Changing a minibinder against a bacterial DUF4241 protein

The binder covered a loop-rich surface of a bacterial DUF4241 domain-containing protein, where glycines and hydrophobic side chains lay among acidic residues, beside a short helical stretch. The 69-residue minibinder met this surface mainly with its second helix. All structures and binding outcomes here were computed rather than measured.

Target: MADSEWLAKYETFKVKLRSQTDLESYFISDVIEDIKIDVIDAGSLYLPTGTVIACDPLVNLDTAEPFLQTVEAGTYPVKLCVVPSEKYGDRYACIKIEISQEKPVVYELAMTGSEQLDEEPSQGEYFGFGVDAGMGCIADIQTQKAFKAYWDRRLEEDSDIDPYNDLFEDLLEQNVKENPKYQSRYGDWLNWTVPDSSFNLIMCSSGWGDGCYPVYFGYDGNGKVCGIYVSFIDIKESYS

Starting binder, the initial lead: SSEEFEYLVELARSEPVLNRLVRKLFVELPEEQGLPRRSLSIDQLAERYKDNQETFIDVAKKAIEAIEQ

Co-folded model of the target and the binder:
Amino acid sequence: MADSEWLAKYETFKVKLRSQTDLESYFISDVIEDIKIDVIDAGSLYLPTGTVIACDPLVNLDTAEPFLQTVEAGTYPVKLCVVPSEKYGDRYACIKIEISQEKPVVYELAMTGSEQLDEEPSQGEYFGFGVDAGMGCIADIQTQKAFKAYWDRRLEEDSDIDPYNDLFEDLLEQNVKENPKYQSRYGDWLNWTVPDSSFNLIMCSSGWGDGCYPVYFGYDGNGKVCGIYVSFIDIKESYS
Amino acid sequence: SSEEFEYLVELARSEPVLNRLVRKLFVELPEEQGLPRRSLSIDQLAERYKDNQETFIDVAKKAIEAIEQ
């Protein structure tokens, strides 16, 4: 819970929680430490409130807790960093929401306020969202609300439905047909708008699968958020 | 074998497409095999099938075959 004691601890600890990786480099270079990378244009993300969630959309899209950090409301370009590999397959390393054209000078860890801050973290340690079905997602809380209403309606008609089997499977496969590059035939990413709304989400395969993944807010030299980064793979560490 | 089971559990955890297909196939198993309506994570499935590893192995192999088509 983000009471005054929690906030005081966070302020003390936040320097330790910063990204140790210059995540923007995943989107401006075509190589990281001799590892070839590429960028997918995933369209845009509508952030009508600027309050953001990240989650595994196949598991807990309806209940994910929002981050305390916010951005200005708007619609922002989205890019995906992919590491193509014959050995390991095409792996998705990062989702970037481009809030402005400015370059980040620091990456602060996204926090929900529910994290346990009892002990000082090690340098570069992080908290993150859990992945239990191999997917990561970022969206505005309005998308979460719209999805919850949509899914509750579906559940009233059939209580045995599953988010993958009965919704996202077909959507992911259709996206492969439209955007085949760097995707398995079952799909690896999606830009999806909740039916009868303007509220969308971005999802992709979560790097090396199930796990816990950090989100970072990139701040420019004027202290403004210039990007949001869902980080799945430390390319230097995973591929060296 | 237990070695094969552990290998396939780790593969399903680390391969996002295999993860989803394994979970899907378990949801589709006959009800007498005990899956809840909501799909379980790979870790939950591994724990559930630790004493019936052949079922997990068979499902994982079917998912791999589907991917390789």
């Amino acid at each position: 819970m983000a009471d005054s004691e929690w906030l005081a601890k966070y302020e003390t600890f936040k320097v330790k929680l910063r990204s140790q990786t210059d995540l923007e480099s995943y989107f401006i270079s075509d190589v990281i430490e001799d590892i070839k990378i590429d960028v997918i244009d995933a369209g845009s993300l509508y952030l009508p409130t600027g309050t953001v969630i990240a989650c595994d959309p196949l598991v807990n899209l309806d209940t994910a807790e929002p981050f305390l950090q916010t951005v200005e409301a708007g619609t922002y370009p989205v890019k995906l960093c992919v590491v193509p590999s014959e050995k390991y397959g095409d792996r998705y390393a990062c989702i970037k929401i481009e809030i402005s054209q400015e370059k980040p000078v620091v990456y602060e860890l996204a926090m929900t306020g529910s994290e346990q801050l009892d002990e000082e973290p090690s340098q570069g340690e992080y908290f993150g969202f859990g992945v239990d079905a191999g997917m990561g997602c970022i969206a505005d809380i309005q998308t979460q609300k719209a999805f919850k209403a949509y899914w509750d309606r579906r559940l009233e008609e059939d209580s045995d439905i599953d988010p993958y089997n009965d919704l996202f499977e077909d959507l992911l496969e259709q996206n492969v047909k439209e955007n085949p590059k760097y995707q398995s035939r079952y799909g690896d990413w999606l830009n999806w708008t909740v039916p009868d709304s303007s509220f969308n989400l971005i999802m992709c395969s979560s790097g090396w699968g199930d796990g816990c993944y950090p989100v970072y807010f990139g701040y420019d030299g004027n202290g403004k958020v210039c990007g949001i980064y869902v980080s799945f793979i430390d390319i230097k560490e995973s591929y060296s | 074998s237990s070695e094969e089971f552990e290998y396939l559990v780790e593969l399903a955890r680390s391969e996002p497409v295999l993860n989803r297909l394994v979970r899907k196939l378990f949801v589709e198993l006959p009800e007498e095999q005990g899956l809840p309506r909501r799909s379980l994570s790979i870790d939950q499935l591994a724990e559930r099938y630790k004493d019936n590893q052949e079922t997990f192995i068979d499902v994982a192999k079917k998912a791999i075959e589907a991917i390789e088509q």

1. The first design combined E15K, L21Y, S39D and I42L. Binder Glu15 had formed a salt bridge with target Arg91, Leu21 had rested on target Tyr186, Ser39 had hydrogen-bonded to target Asp162, and Ile42 had grazed target Asp210. The model rated it less likely to bind. Tyr21 kept its contact and Leu42 remained peripheral, but Lys15 faced a like charge and Asp39 lost the hydrogen bond. Charge repulsion was plausible, though no single change could be blamed.

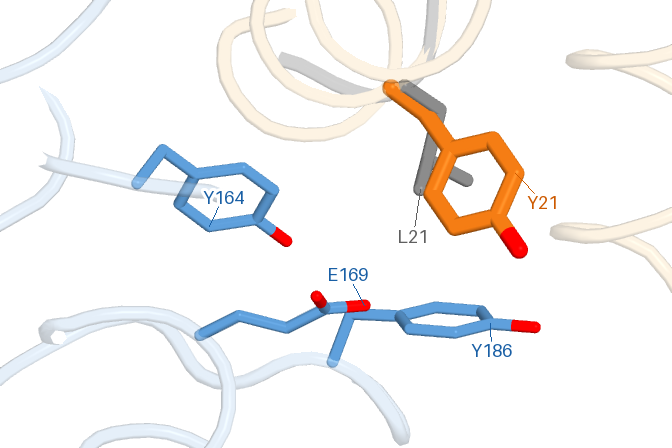
L21Y near target Tyr164, Glu169 and Tyr186, with the old side chain gray, the new one orange and target residues blue. Here and below, any dashes link polar atoms that lie close in one sampled model; only those that persist from model to model count as bonds in the text.

2. D43S replaced an aspartate in the binder's third helix that had no stable target contact. This design was more likely to bind, by the model, and became the current lead. Ser43 made no lasting contact either, and binder Arg37 lost its salt bridge to target Asp160. The contacts did not explain the gain, although shedding negative charge may have suited this acidic surface.

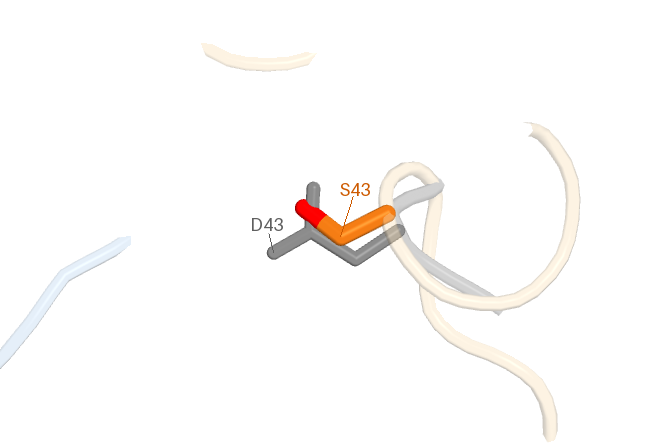
D43S, with no target residue close enough to draw.

3. P16L, R38A, I42A and Q69M came together. Binder Pro16 had nestled against target Gly134, Ser205 and Gly209; Ile42 and Gln69 had only brushed the target, and Arg38 had no regular partner. Predicted binding became far less likely, with no reliable placement of the binder. Leucine may have fitted poorly where the compact proline ring had sat, but it was not tested alone.

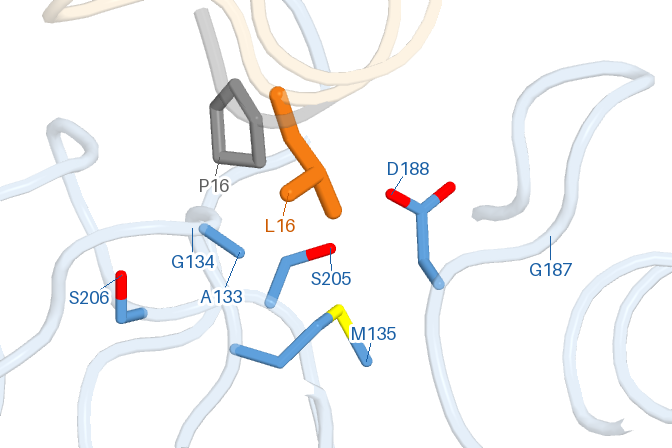
P16L among target residues including Gly134, Met135 and Ser205.

4. A66L enlarged a fourth-helix residue whose backbone hydrogen-bonded to target Arg185 and Tyr186. The design was about as likely to bind, by the model, and was set aside. Leu66 kept those bonds, as suited an interaction made through the main chain, and binder Gln69 added a backbone bond to Arg185.

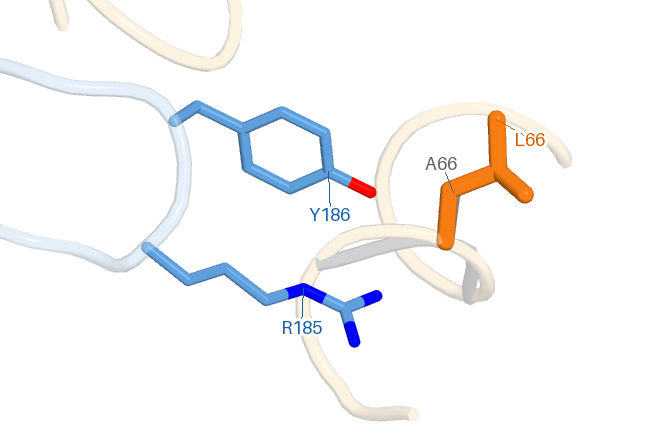
A66L beside target Arg185 and Tyr186.

5. Next came S14K, N19Y, R38Q and I67W. Binder Ser14 had a backbone bond to target Arg91, Asn19 had touched target Ala133 and hydrogen-bonded to Asp210, Ile67 had leaned on target Tyr186, and Arg38 had been free. The model judged the combination far less likely to bind. Lys14 kept its bond, and Gln38 and Trp67 merely skimmed the target. Tyr19 contacted target Asp132 and Ala133 but lost Asp210, one possible cause among several.

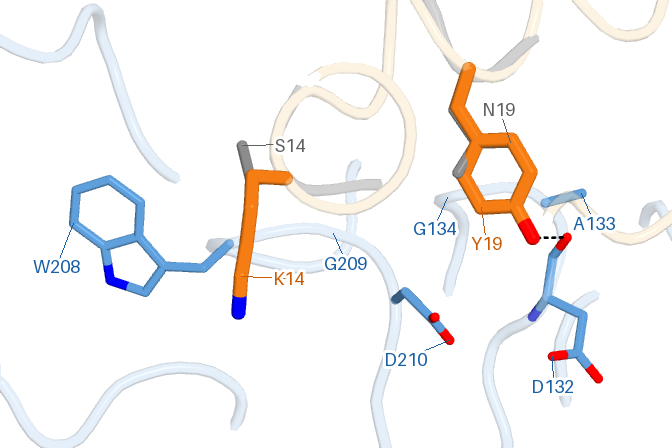
N19Y and S14K, with target residues including Asp132, Ala133 and Asp210.

6. V27I lengthened a second-helix side chain that had just reached target Asn165. The modelled likelihood of binding hardly moved, so valine stayed. Ile27 lay against target Asp162, where extra hydrocarbon probably had little to gain.

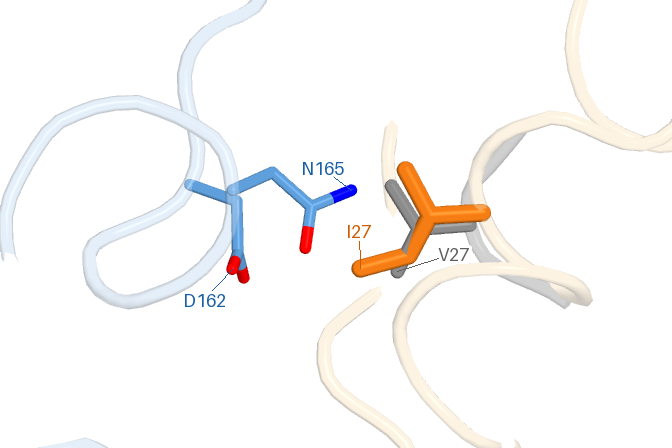
V27I near target Asp162 and Asn165.

7. S1P changed the binder's first residue, which had no steady contact with the target. By the model, binding was about equally likely, and the current lead stood. Pro1 also stayed clear of the interface.

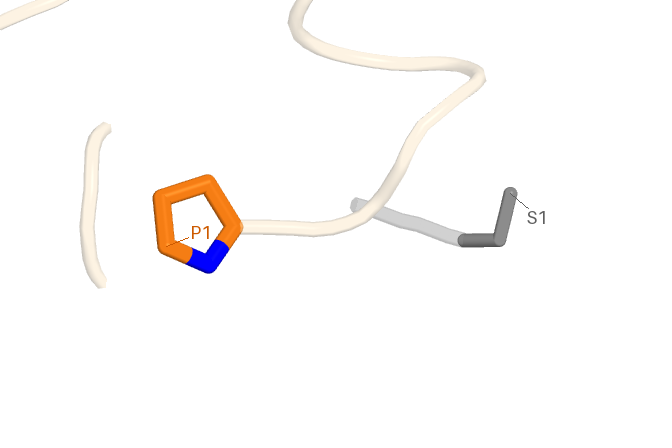
S1P, with the old binder laid onto the new pose and no target residue near enough to draw.

8. N19S shortened the binder residue that touched target Ala133 and hydrogen-bonded to Asp210. The model found this about as likely to bind, and Asn19 was retained. Ser19 gave up Ala133 but kept the bond to Asp210, suggesting that a small polar side chain was enough.

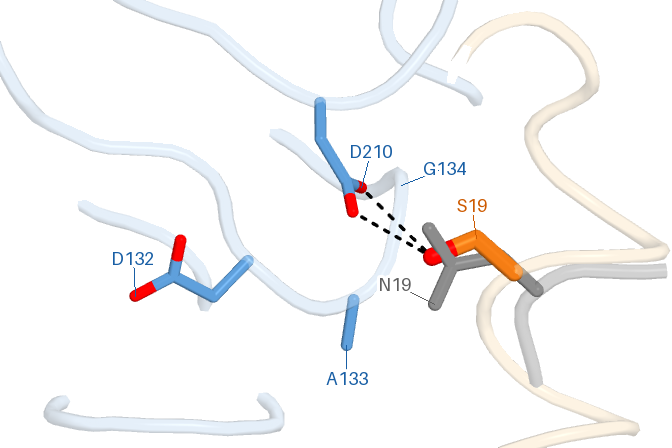
N19S with target Asp132, Ala133, Gly134 and Asp210.

9. R20L replaced the binder arginine that lay against target Leu58, Met135 and Tyr164 and hydrogen-bonded to the backbone of Gly187. The design was far less likely to bind, by the model, which found no convincing pose. Arginine offered a long stem for packing and a tip that donated hydrogen bonds; leucine probably lacked both the reach and the polarity.

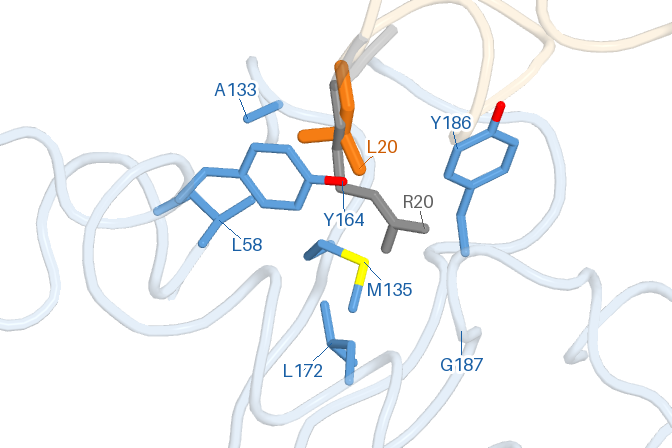
R20L amid target residues including Leu58, Met135, Tyr164 and Gly187.

10. E15M removed the binder glutamate paired with target Arg91. The predicted chance of binding stayed about level, and the change was dropped. Met15 barely reached Arg91, while binder Arg37 regained its salt bridge to target Asp160. The pairing with Arg91 appeared dispensable, though that did not make a like charge there harmless.

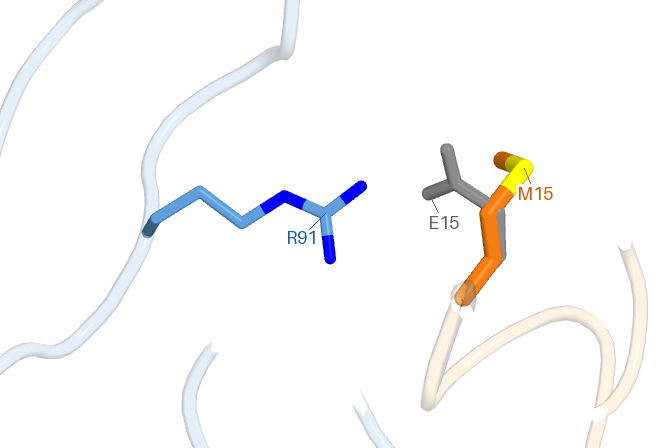
E15M beside target Arg91.

11. N19K, R20M, R23L and R38Y were tried together. Binder Asn19 had engaged target Ala133 and Asp210, Arg20 the site around target Met135, and Arg23 target Ala133; Arg38 had no consistent contact. Binding was far less likely in the model, and no dependable complex emerged. Methionine could not have supplied arginine's hydrogen bonding, but the other changes may also have contributed.

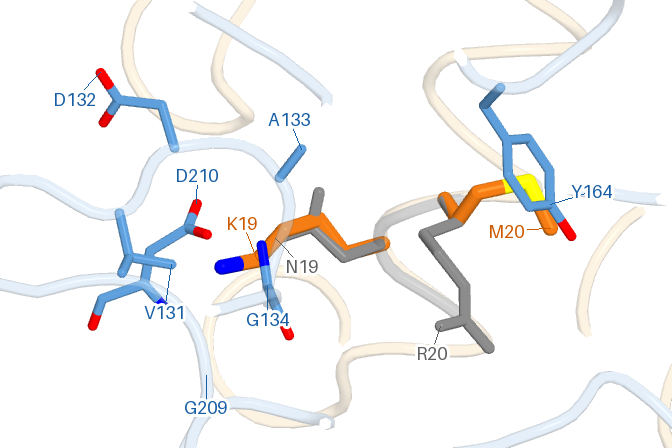
R20M and N19K laid onto the earlier design's pose, near target residues including Ala133, Tyr164 and Asp210.

12. P30F replaced a proline in the binder's second helix that had no sustained target contact. The model rated this design more likely to bind, making it the current lead. Phe30 stayed off the target too, but binder Arg23 gained a hydrogen bond to the backbone of target Asp132, and binder Ser39 recovered its bond to target Asp162. Removing a helical proline may have steadied the binder's shape.

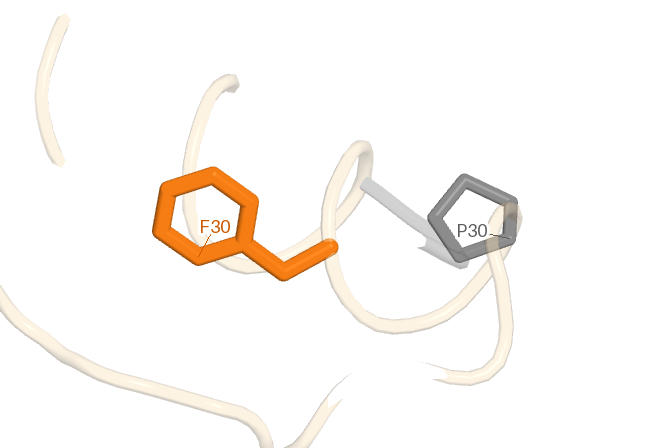
P30F, with no target residue within drawing range.

13. L21W enlarged the binder side chain resting on target Tyr186. By the model, the result was far less likely to bind. Trp21 still touched Tyr186, but binder Arg20 lost its bond to that residue's backbone, and binder Ala66 lost its bond to target Arg185. The bulky ring probably disturbed the fit against this loop.

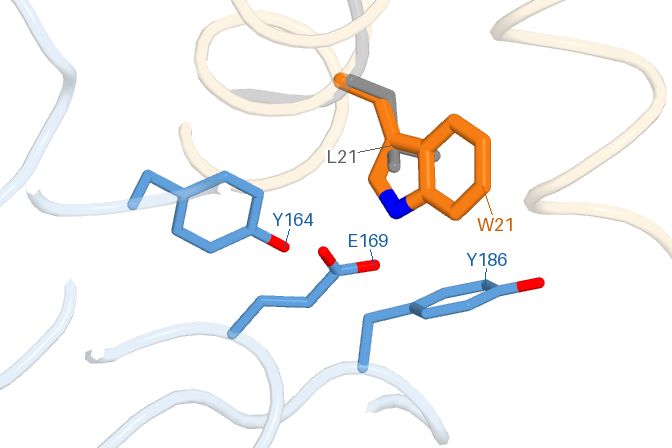
L21W near target Tyr164, Glu169 and Tyr186.

14. This design carried R13G, R20P, L21F and R23Y. Binder Arg13 had shared a main-chain hydrogen bond with target Asp210, Arg20 and Leu21 had both engaged target Tyr186, and Arg23 had contacted target Asp132 and Ala133. The model made binding far less likely and could not place the binder with confidence. Pro20 removed arginine's hydrogen bonding and may have bent the helix, though its effect was not isolated.

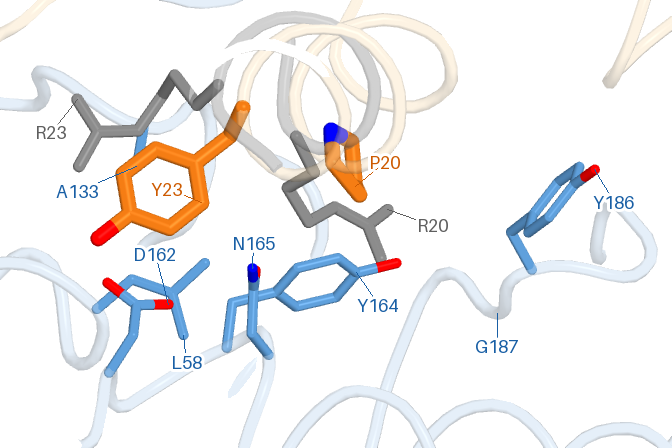
R20P and R23Y laid onto the earlier design's pose, with target residues including Ala133, Tyr164 and Tyr186.

15. N19R put a long, positive side chain where binder Asn19 had met target Ala133 and Asp210. Despite the nearby acid, the design was far less likely to bind, by the model, and had no trustworthy pose. Space probably mattered more than charge: serine had been tolerated, whereas every design with a larger residue here had fared badly.

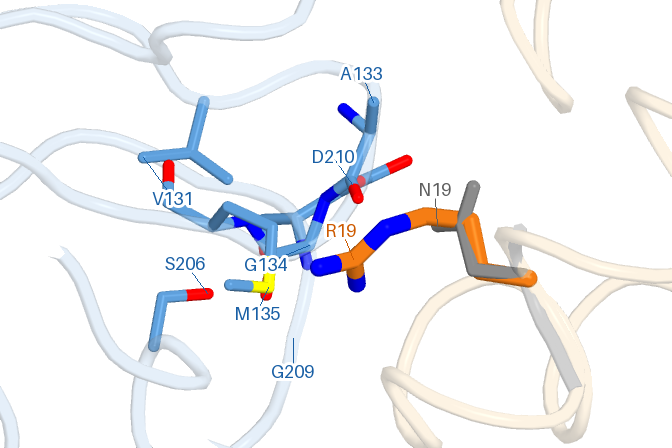
N19R laid onto the earlier design's pose, near target residues including Ala133, Gly134 and Asp210.

16. R20L returned, now in the Phe30 background, where binder Arg20 bonded to the backbones of target Tyr186 and Gly187 and lay against Leu58, Met135 and Tyr164. Again the model found binding far less likely. This time Leu20 could be seen touching Met135 and Tyr164, but without Leu58 or the hydrogen bonds, and binder Ala66 and Ile67 lost hold of target Tyr186. Hydrophobic contact alone seemed insufficient.

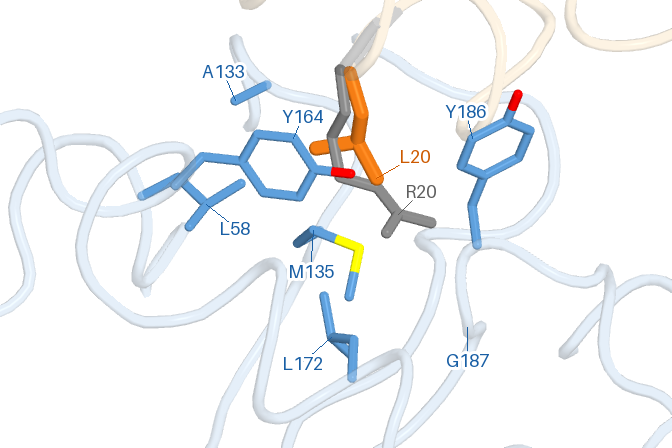
R20L with target residues including Met135, Tyr164, Tyr186 and Gly187.

17. S1P, S14T, R38V and A66L were combined. Binder Ser1 and Arg38 had no stable partners, Ser14 had a backbone bond to target Arg91, and Ala66 had backbone bonds to target Arg185 and Tyr186. The design was more likely to bind, by the model, and took over as the current lead. All four positions behaved as before, while binder Val27 settled against target Asn165. S1P and A66L had each been neutral earlier, but neither that nor the contacts identified the cause of the gain.

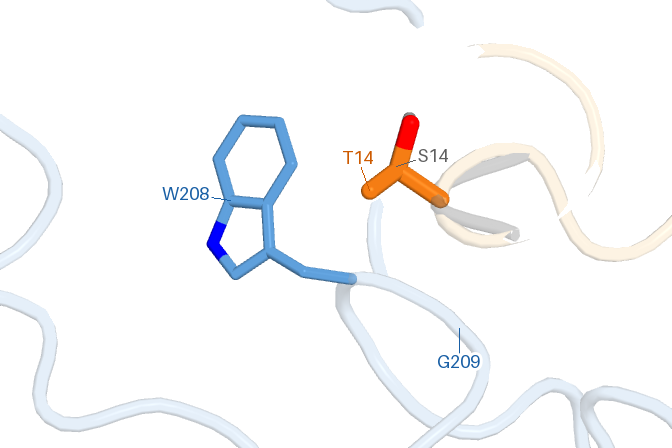
S14T near target Trp208 and Gly209.

18. R20A cut back the binder arginine spanning target Leu58, Met135, Tyr164 and the Tyr186–Gly187 backbone. The model considered this far less likely to bind and gave no credible pose. A methyl group presumably could neither fill the site nor replace the hydrogen bonds.

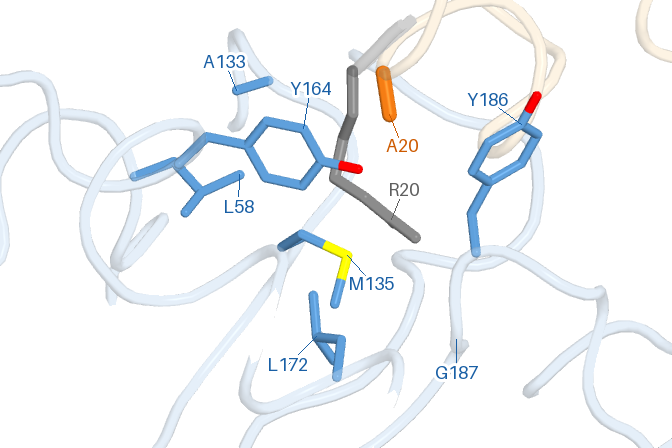
R20A amid target residues including Leu58, Met135, Tyr164 and Tyr186.

Design 17 was the best overall, carrying S1P, S14T, P30F, R38V, D43S and A66L. By the model, it was far more likely to bind than the starting binder, and its interface was confidently predicted.

Final binder: PSEEFEYLVELARTEPVLNRLVRKLFVELFEEQGLPRVSLSISQLAERYKDNQETFIDVAKKAIELIEQ

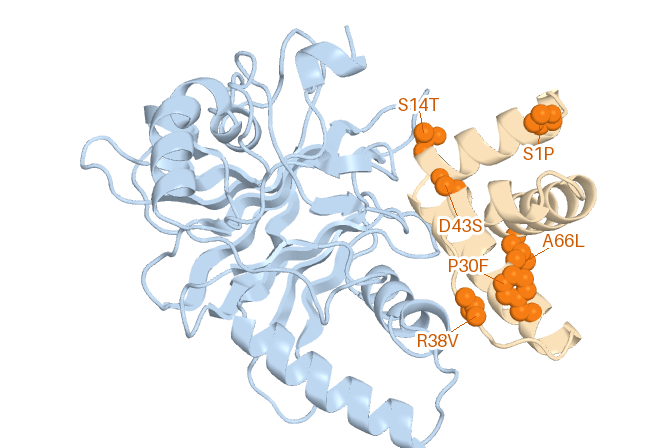
The whole final complex, with the target pale blue, the binder pale orange and side chains that differ from the start as orange spheres.

Against this target, the predictions favored arginine at binder position 20 above all, packing against target Leu58, Met135 and Tyr164 while bonding to the Tyr186–Gly187 backbone. They favored a small hydrogen-bonding residue, asparagine or serine, at position 19 facing target Asp210, and leucine over tryptophan at 21 against target Tyr186. Binder Pro16 against the target's glycines, and Arg23, Lys24 and Arg37 along its acidic edge, persisted in the final design, although none was tested alone. Positions 14 and 66 worked through their backbones and allowed some variation.

The predicted gains came from side chains that made no direct target contact or from positions that bonded only through the backbone. The predictions therefore favored tuning the binder around its existing interface, while avoiding replacement of Arg20, bulk at 19 or 21 and, more tentatively, like charges facing target Arg91 or Asp162.